# Shaping a minibinder for a dinitrogenase iron-molybdenum cofactor protein

Target, a dinitrogenase iron-molybdenum cofactor protein from Clostridiaceae: MRIAVAVTGDIISDHFGHCENYQVFELENGEIIKEENHKNPGHAPGITPPIFVAGLNVEAAIGGTVGQGAVDVMKEAGVDVILGVSGDPRTAAKDYAAGKLSTDADAIKKCGNC

Starting minibinder, 73 residues: SDEDEEIEKYAKILENFLLRVYKRKKKSESAFKYVYDAIESDSDKNPRYKKKMKKRIEKVKKKLEKLEEEEKS

Here is the predicted structure of the unmutated complex.
Amino acid sequence: MRIAVAVTGDIISDHFGHCENYQVFELENGEIIKEENHKNPGHAPGITPPIFVAGLNVEAAIGGTVGQGAVDVMKEAGVDVILGVSGDPRTAAKDYAAGKLSTDADAIKKCGNC
Amino acid sequence: SDEDEEIEKYAKILENFLLRVYKRKKKSESAFKYVYDAIESDSDKNPRYKKKMKKRIEKVKKKLEKLEEEEKS
């Protein structure tokens, strides 16, 4: 199970698309067995945040807020999008794998820039 | 070159995305349009970069077209 978390300053980023890094955690039996750090490409050529994250081959993406367009793109690629999450990235990844995380409906914004 | 390494890296990301959409939906035409539009809208990259990226994505498109034909047979 591979889970991406948007990270800024070593905590879950409020801005899924404007984070410093996407950290990918691989979990087995509720334990993290591998961690990857992927610098946000930012200005990457033709790469949008949802495409980038889905292209990391993750089952889920975790962050604070993001626009509905980005959610739709990740869902098209089979990525479960979990929003309204804060705190420690590793704790969030473990909580998702344990079935303890769900999307906060208020975290979804209509803003195209989110 | 650094540009060629960047092209290779991000072409792989785009390929992974397109394959995931195909595996889920068994079609990918709208996802390809989204990717092509994202490449064209990037004002900071030169035409050489965009041309190479589109060539890489076209290879992915041909691979998927072959898979679609095989699944219908």

The site on the target combines a loop running through P41 to T48, a hydrophobic helical surface that includes I51, F52, V73 and A77, and a polar rim with N57 and E76. Binder helix 1 lies across the helical surface, while helices 2 and 3 approach the loop.

All structures and outcomes here are computed by a model that judges each variant's interface, and none is measured. Each round makes replacements in the parent, the best design so far, and is compared with it.

## The helical surface and the neighbouring loop

Q: What happens in round 1, with Y34A in binder helix 2 and Y49F in helix 3?

A: The variant ranks about level with the parent, which stays. Y34 rests against target I51 and V73, whereas the small A34 has no lasting contact. F49 still meets target P45 without a hydroxyl. The contacts do not explain why removing the Y34 ring is tolerated.

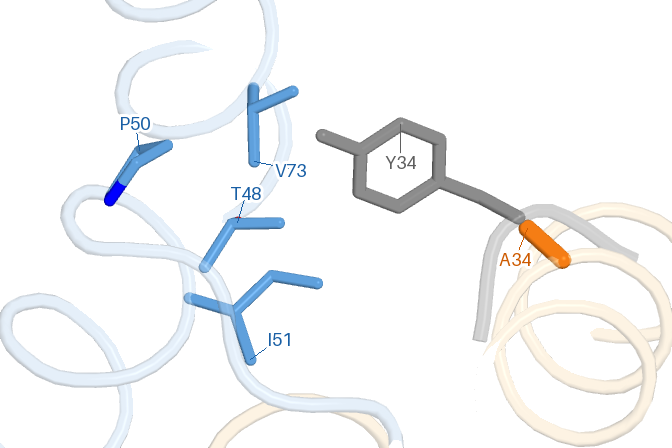
Y34A beside target T48, P50, I51 and V73, with the old side chain gray, the new one orange and target residues blue. The close-ups each come from a single predicted structure, whose polar contacts are dashed; some don't hold up in repeat predictions, and the text doesn't count them.

Q: How does round 2 fare, with F17Y in binder helix 1 and A38V in helix 2?

A: Predicted binding is essentially unchanged, and the parent stays. Y17 keeps the ring's contacts with target I51, A54, V73 and A77 and adds a hydrogen bond to the V73 backbone. V38 reaches target T48 as well as G46. Extra contacts need not bring a net gain.

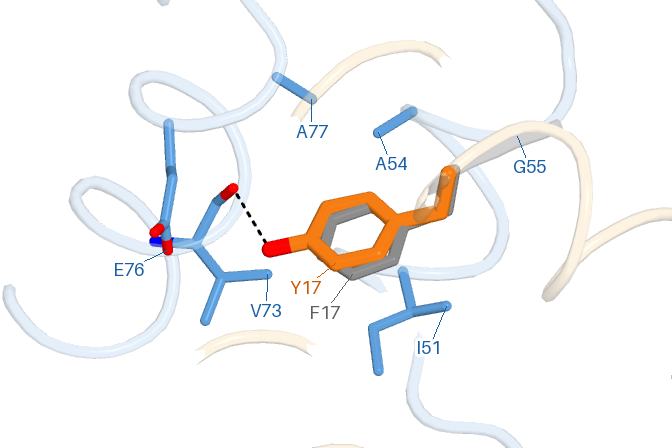
F17Y among target I51, A54, V73 and A77.

Q: What follows in round 3 from D44E and K45Y, both in a binder loop?

A: The ranking hardly moves, so neither is kept. E44 grazes target H43, where D44 has no stable partner. Y45 preserves the lysine's contact with target P45, adds A44 and hydrogen bonds to the H43 backbone, suggesting that this edge offers little reward.

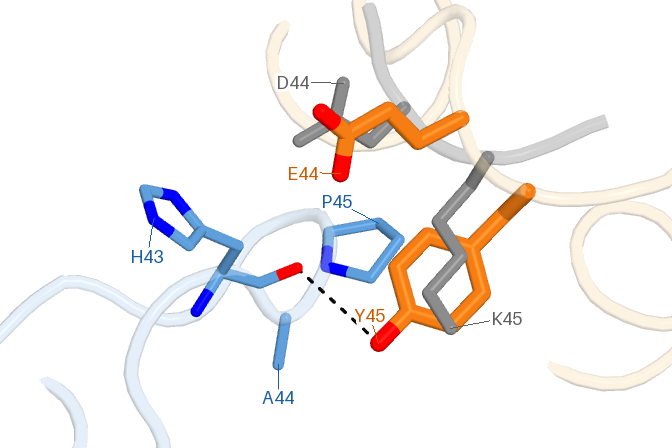
D44E and K45Y near target H43, A44 and P45.

Q: Round 4 puts V21K in binder helix 1 and Y34R in helix 2. What is the result?

A: The variant underperforms in silico and is dropped. Position 21 trades packing against target E76 and A77 for a salt bridge to E76, and R34 loses the tyrosine's hold on target I51 and V73. Charges may be poor substitutes for this packing, though neither replacement can be blamed alone.

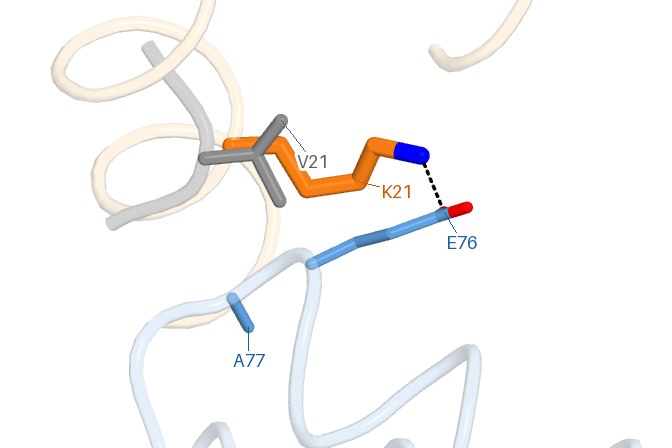
V21K next to target E76 and A77.

Q: Where does round 5 land, with Y10G and F17I in binder helix 1?

A: It ranks far worse and is discarded. In the parent, Y10 covers target P41, A44, I47 and F52, and F17 sits among I51, A54, V73 and A77. The variant cannot be placed reliably, so its contacts are unknown. Losing both rings probably removes much buried surface, and glycine may also loosen the helix.

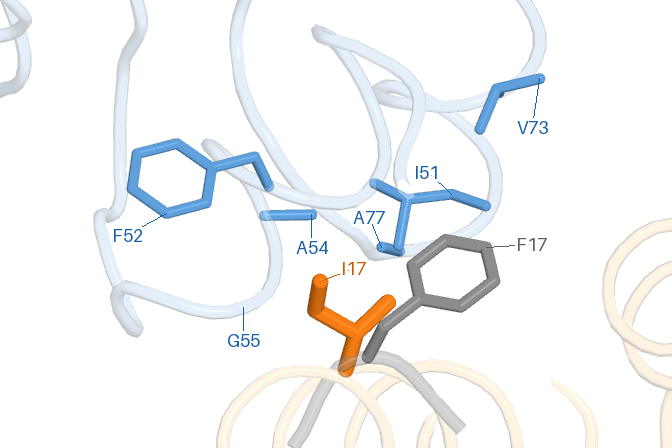
F17I, with the variant laid onto the parent's pose, near target I51, A54, V73 and A77.

Q: What do D42S and K45E, in the binder loop, do in round 6?

A: They leave predicted binding about the same, and the parent stands. S42 touches target P45 as the aspartate does, while E45 gives up the lysine's contact with that proline. That contact therefore looks dispensable.

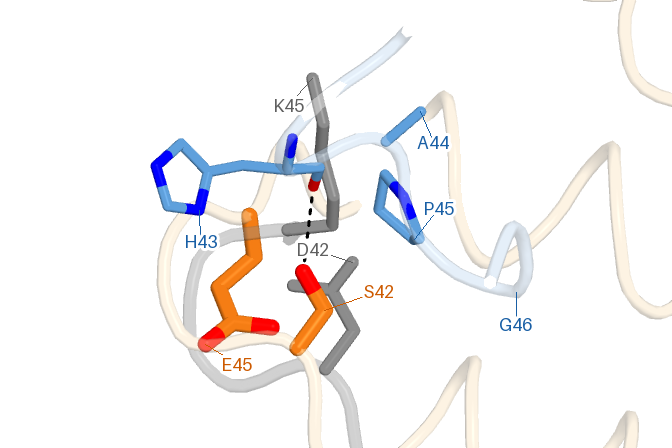
D42S and K45E along target H43, A44, P45 and G46.

Q: How does round 7 compare, with F17W in binder helix 1 and A38Q in helix 2?

A: It roughly matches the parent in silico and is not kept. W17 holds target I51 and V73 and hydrogen bonds to the V73 backbone, but lets go of A54 and A77. Q38, like alanine, lies against target G46. With round 2, this suggests that position 17 accepts different aromatic rings.

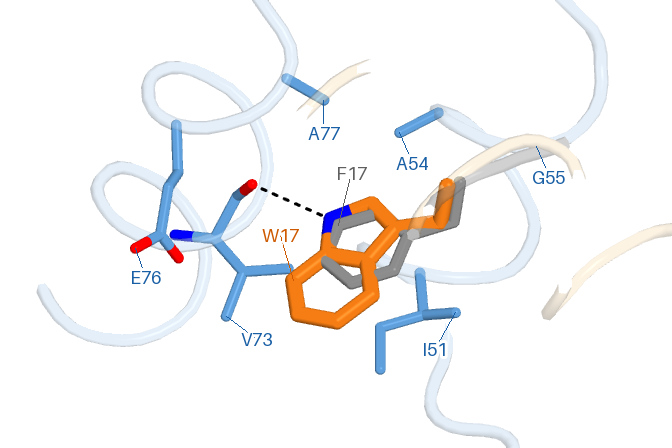
F17W beside target I51, A54, V73 and A77.

Q: Round 8 makes L14I in binder helix 1 and F32V in helix 2. How does it fare?

A: The variant ranks better and becomes the parent, carrying both replacements forward. I14 keeps the leucine's contact with target I47 and adds G46, while neither residue at position 32 steadily touches the target. Elsewhere, binder Y34 reaches target T48 and binder R20 bonds to the target G78 backbone, though some helix 1 packing is lost. Isoleucine's branching may suit the loop, or V32 may adjust how the helices sit together.

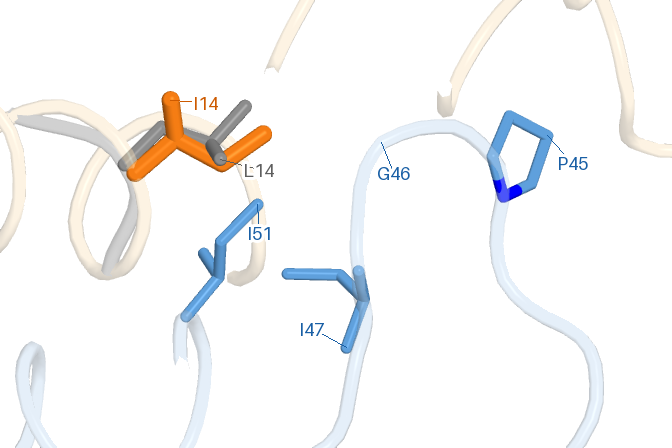
L14I near target P45, G46, I47 and I51.

## The polar rim and the packing beside it

Q: What comes of I13V and R20V, both in binder helix 1, in round 9?

A: The pair is predicted to weaken binding and is dropped. The shorter V13 retains target I47 and F52 but loses G55. V20 touches only target N57, giving up the arginine's hydrogen bonds to the backbone of V58, A77 and G78. Binder R24 takes over some of these bonds, so the cost may lie in thinner packing at 13 or in valine's modest fit to helices.

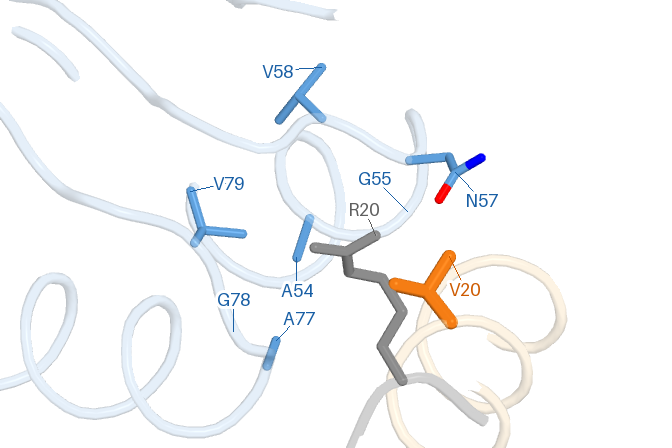
R20V facing target N57, V58, A77 and G78.

Q: Where does round 10 rank, with I14M in binder helix 1 and Y34M in helix 2?

A: It ranks worse, and the parent stays. M14 touches target G46 and I47 just as isoleucine does. In this parent, Y34 hydrogen bonds to target T48 and lies against T48, I51 and V73, but M34 keeps only V73. The visible loss is at 34, though a more flexible side chain at 14 could also contribute.

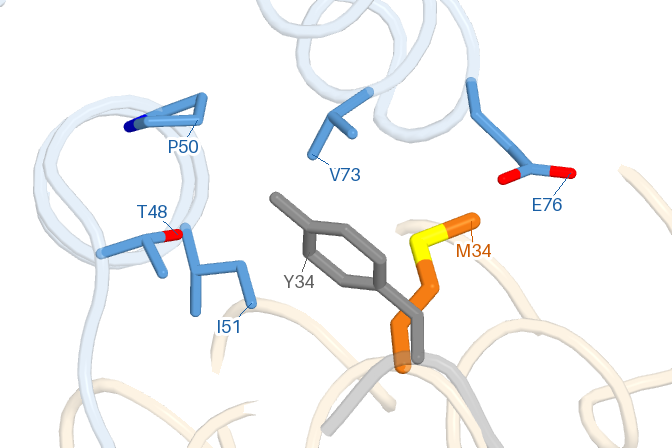
Y34M near target T48, I51 and V73.

Q: What is the effect in round 11 of F17D in binder helix 1 and D42E in the loop?

A: The variant underperforms severely in silico and is discarded. The parent sets F17 on the target's hydrophobic patch and D42 against target P45, but the variant has no trustworthy placement to compare. Burying a carboxylate among nonpolar groups is costly, making F17D a likelier cause than the conservative D42E.

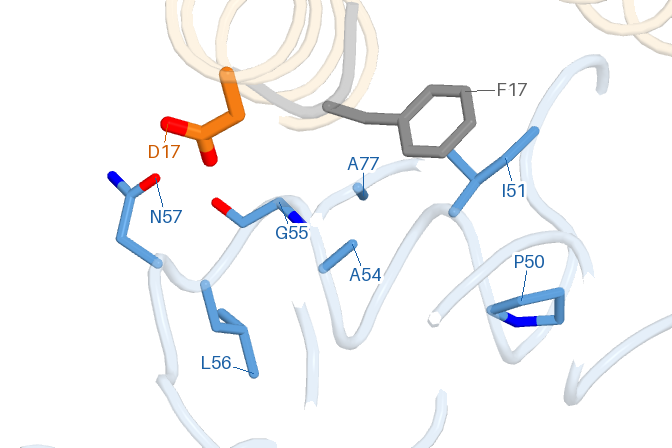
F17D, with the variant laid onto the parent's pose, beside target I51, A54 and A77.

Q: Round 12 combines R20Y in binder helix 1 with Y34D in helix 2. What happens?

A: Binding is predicted to weaken, so neither is kept. Y20 lies along target G55, N57 and A77, exchanging the arginine's backbone hydrogen bonds for a bond to N57. D34 loses the tyrosine's contacts and puts a negative charge near target E76. Repulsion and lost packing are plausible causes, although R20Y may share the cost.

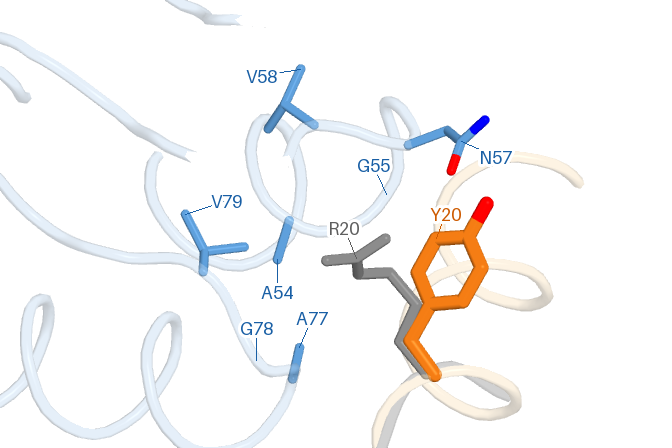
R20Y alongside target G55, N57 and A77.

## Contacts from the target loop across to the rim

Q: How do I39V in binder helix 2 and Y49F in helix 3 perform in round 13?

A: The variant ranks about the same, leaving the parent in place. V39 preserves the isoleucine's contacts with target P45 and G46, and F49 preserves the tyrosine's contact with P45. Both replacements retain nonpolar surface for the proline ring, which probably explains the tolerance.

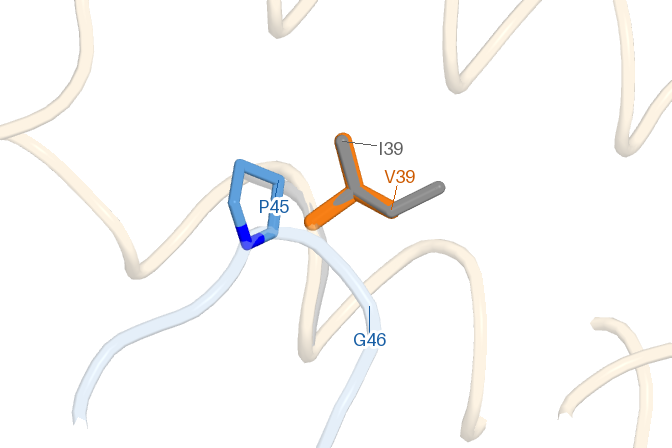
I39V next to target P45 and G46.

Q: What does round 14 yield, with I13F and N16Y in binder helix 1?

A: This pair underperforms in silico and is set aside. F13 keeps target F52 and G55 but exchanges I47 for L56. Y16 gains target A54 and a hydrogen bond to N57, while losing the asparagine's bond to the G55 backbone. Glycine allows a close approach, which bulky rings may suit less well.

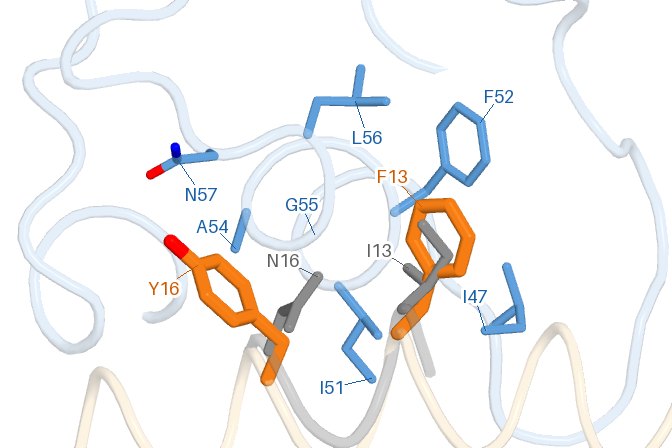
I13F and N16Y near target I47, F52, G55, L56 and N57.

Q: Round 15 places I13Q and K25Y in binder helix 1. How does it compare?

A: It ranks worse, and the parent remains. Q13 hydrogen bonds to the target F52 backbone and still touches F52 and G55, but loses I47. Y25 leans on target E76 without the lysine's salt bridge. A polar group on a hydrophobic surface, the missing charge pair, or both could account for the drop.

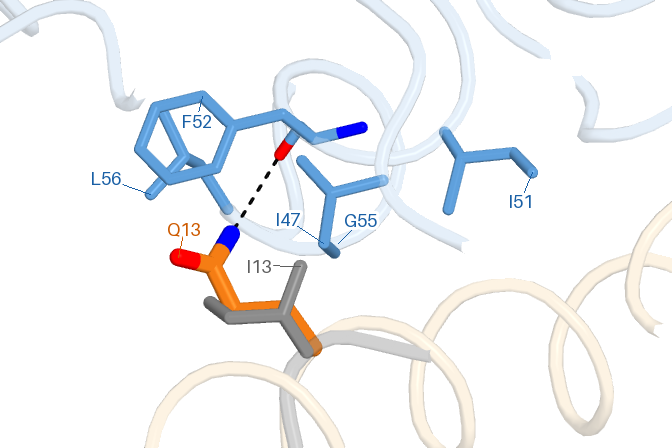
I13Q among target I47, I51, F52 and G55.

Q: What results in round 16 from R20A in binder helix 1 and I39L in helix 2?

A: The variant outperforms the parent in silico, and both replacements are kept. A20 touches only target A77, shedding the arginine's hydrogen bonds, so their loss alone is unlikely to explain rounds 9 and 12. L39 meets target P45 and G46 as isoleucine does. Binder I13 regains target I51, and binder R24 and Y49 gain hydrogen bonds to the backbone of target K75 and P45 respectively, while some other packing lapses. Alanine and leucine both favor helices and may help the binder settle, but their effects cannot be separated.

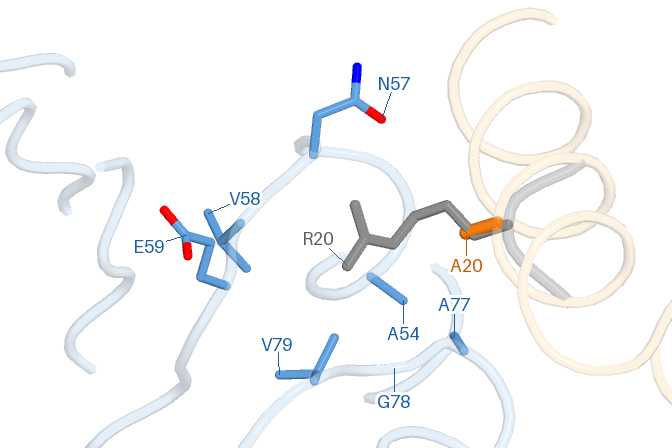
R20A facing target N57, V58, A77 and G78.

## The whole interface

The best design comes from round 16, carries L14I, R20A, F32V and I39L, and ranks far better than the start.

Final sequence: SDEDEEIEKYAKIIENFLLAVYKRKKKSESAVKYVYDALESDSDKNPRYKKKMKKRIEKVKKKLEKLEEEEKS

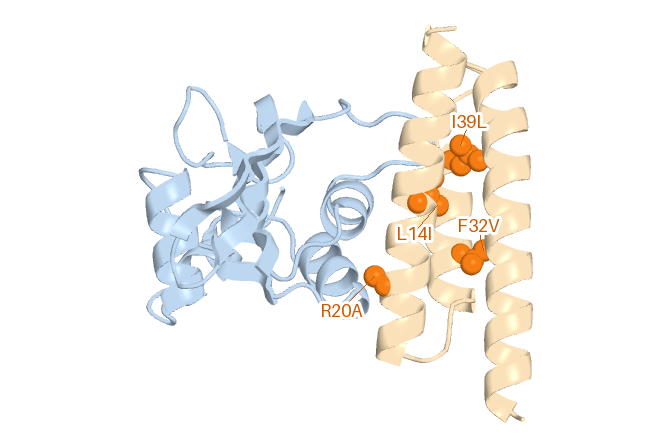
The final complex, with the target pale blue, the binder pale orange and side chains that differ from the start as orange spheres.

The predictions favor a hydrophobic face on binder helix 1. An aromatic ring at 17 covers the target's I51, A54, V73 and A77 patch, with phenylalanine, tyrosine and tryptophan all tolerated. Binder Y10 and I14 meet the target loop, and I13 supplies a medium-sized aliphatic side chain beside target F52.

At the rim, the favored design uses binder N16 and R24 to hydrogen bond to the target backbone and K25 to pair with target E76, while a small alanine serves at 20. On helix 2, binder Y34 spans target T48, I51 and V73, although alanine is tolerated there in the starting design. Binder L39 covers target P45 and G46, and the binder loop appears permissive.

Because replacements come in pairs, the cautions are inferences. The predictions most strongly disfavor variants lacking the ring at binder position 17. They also lean against charge at 34, smaller, bulkier or polar residues at 13, and trading established hydrophobic packing for new polar contacts.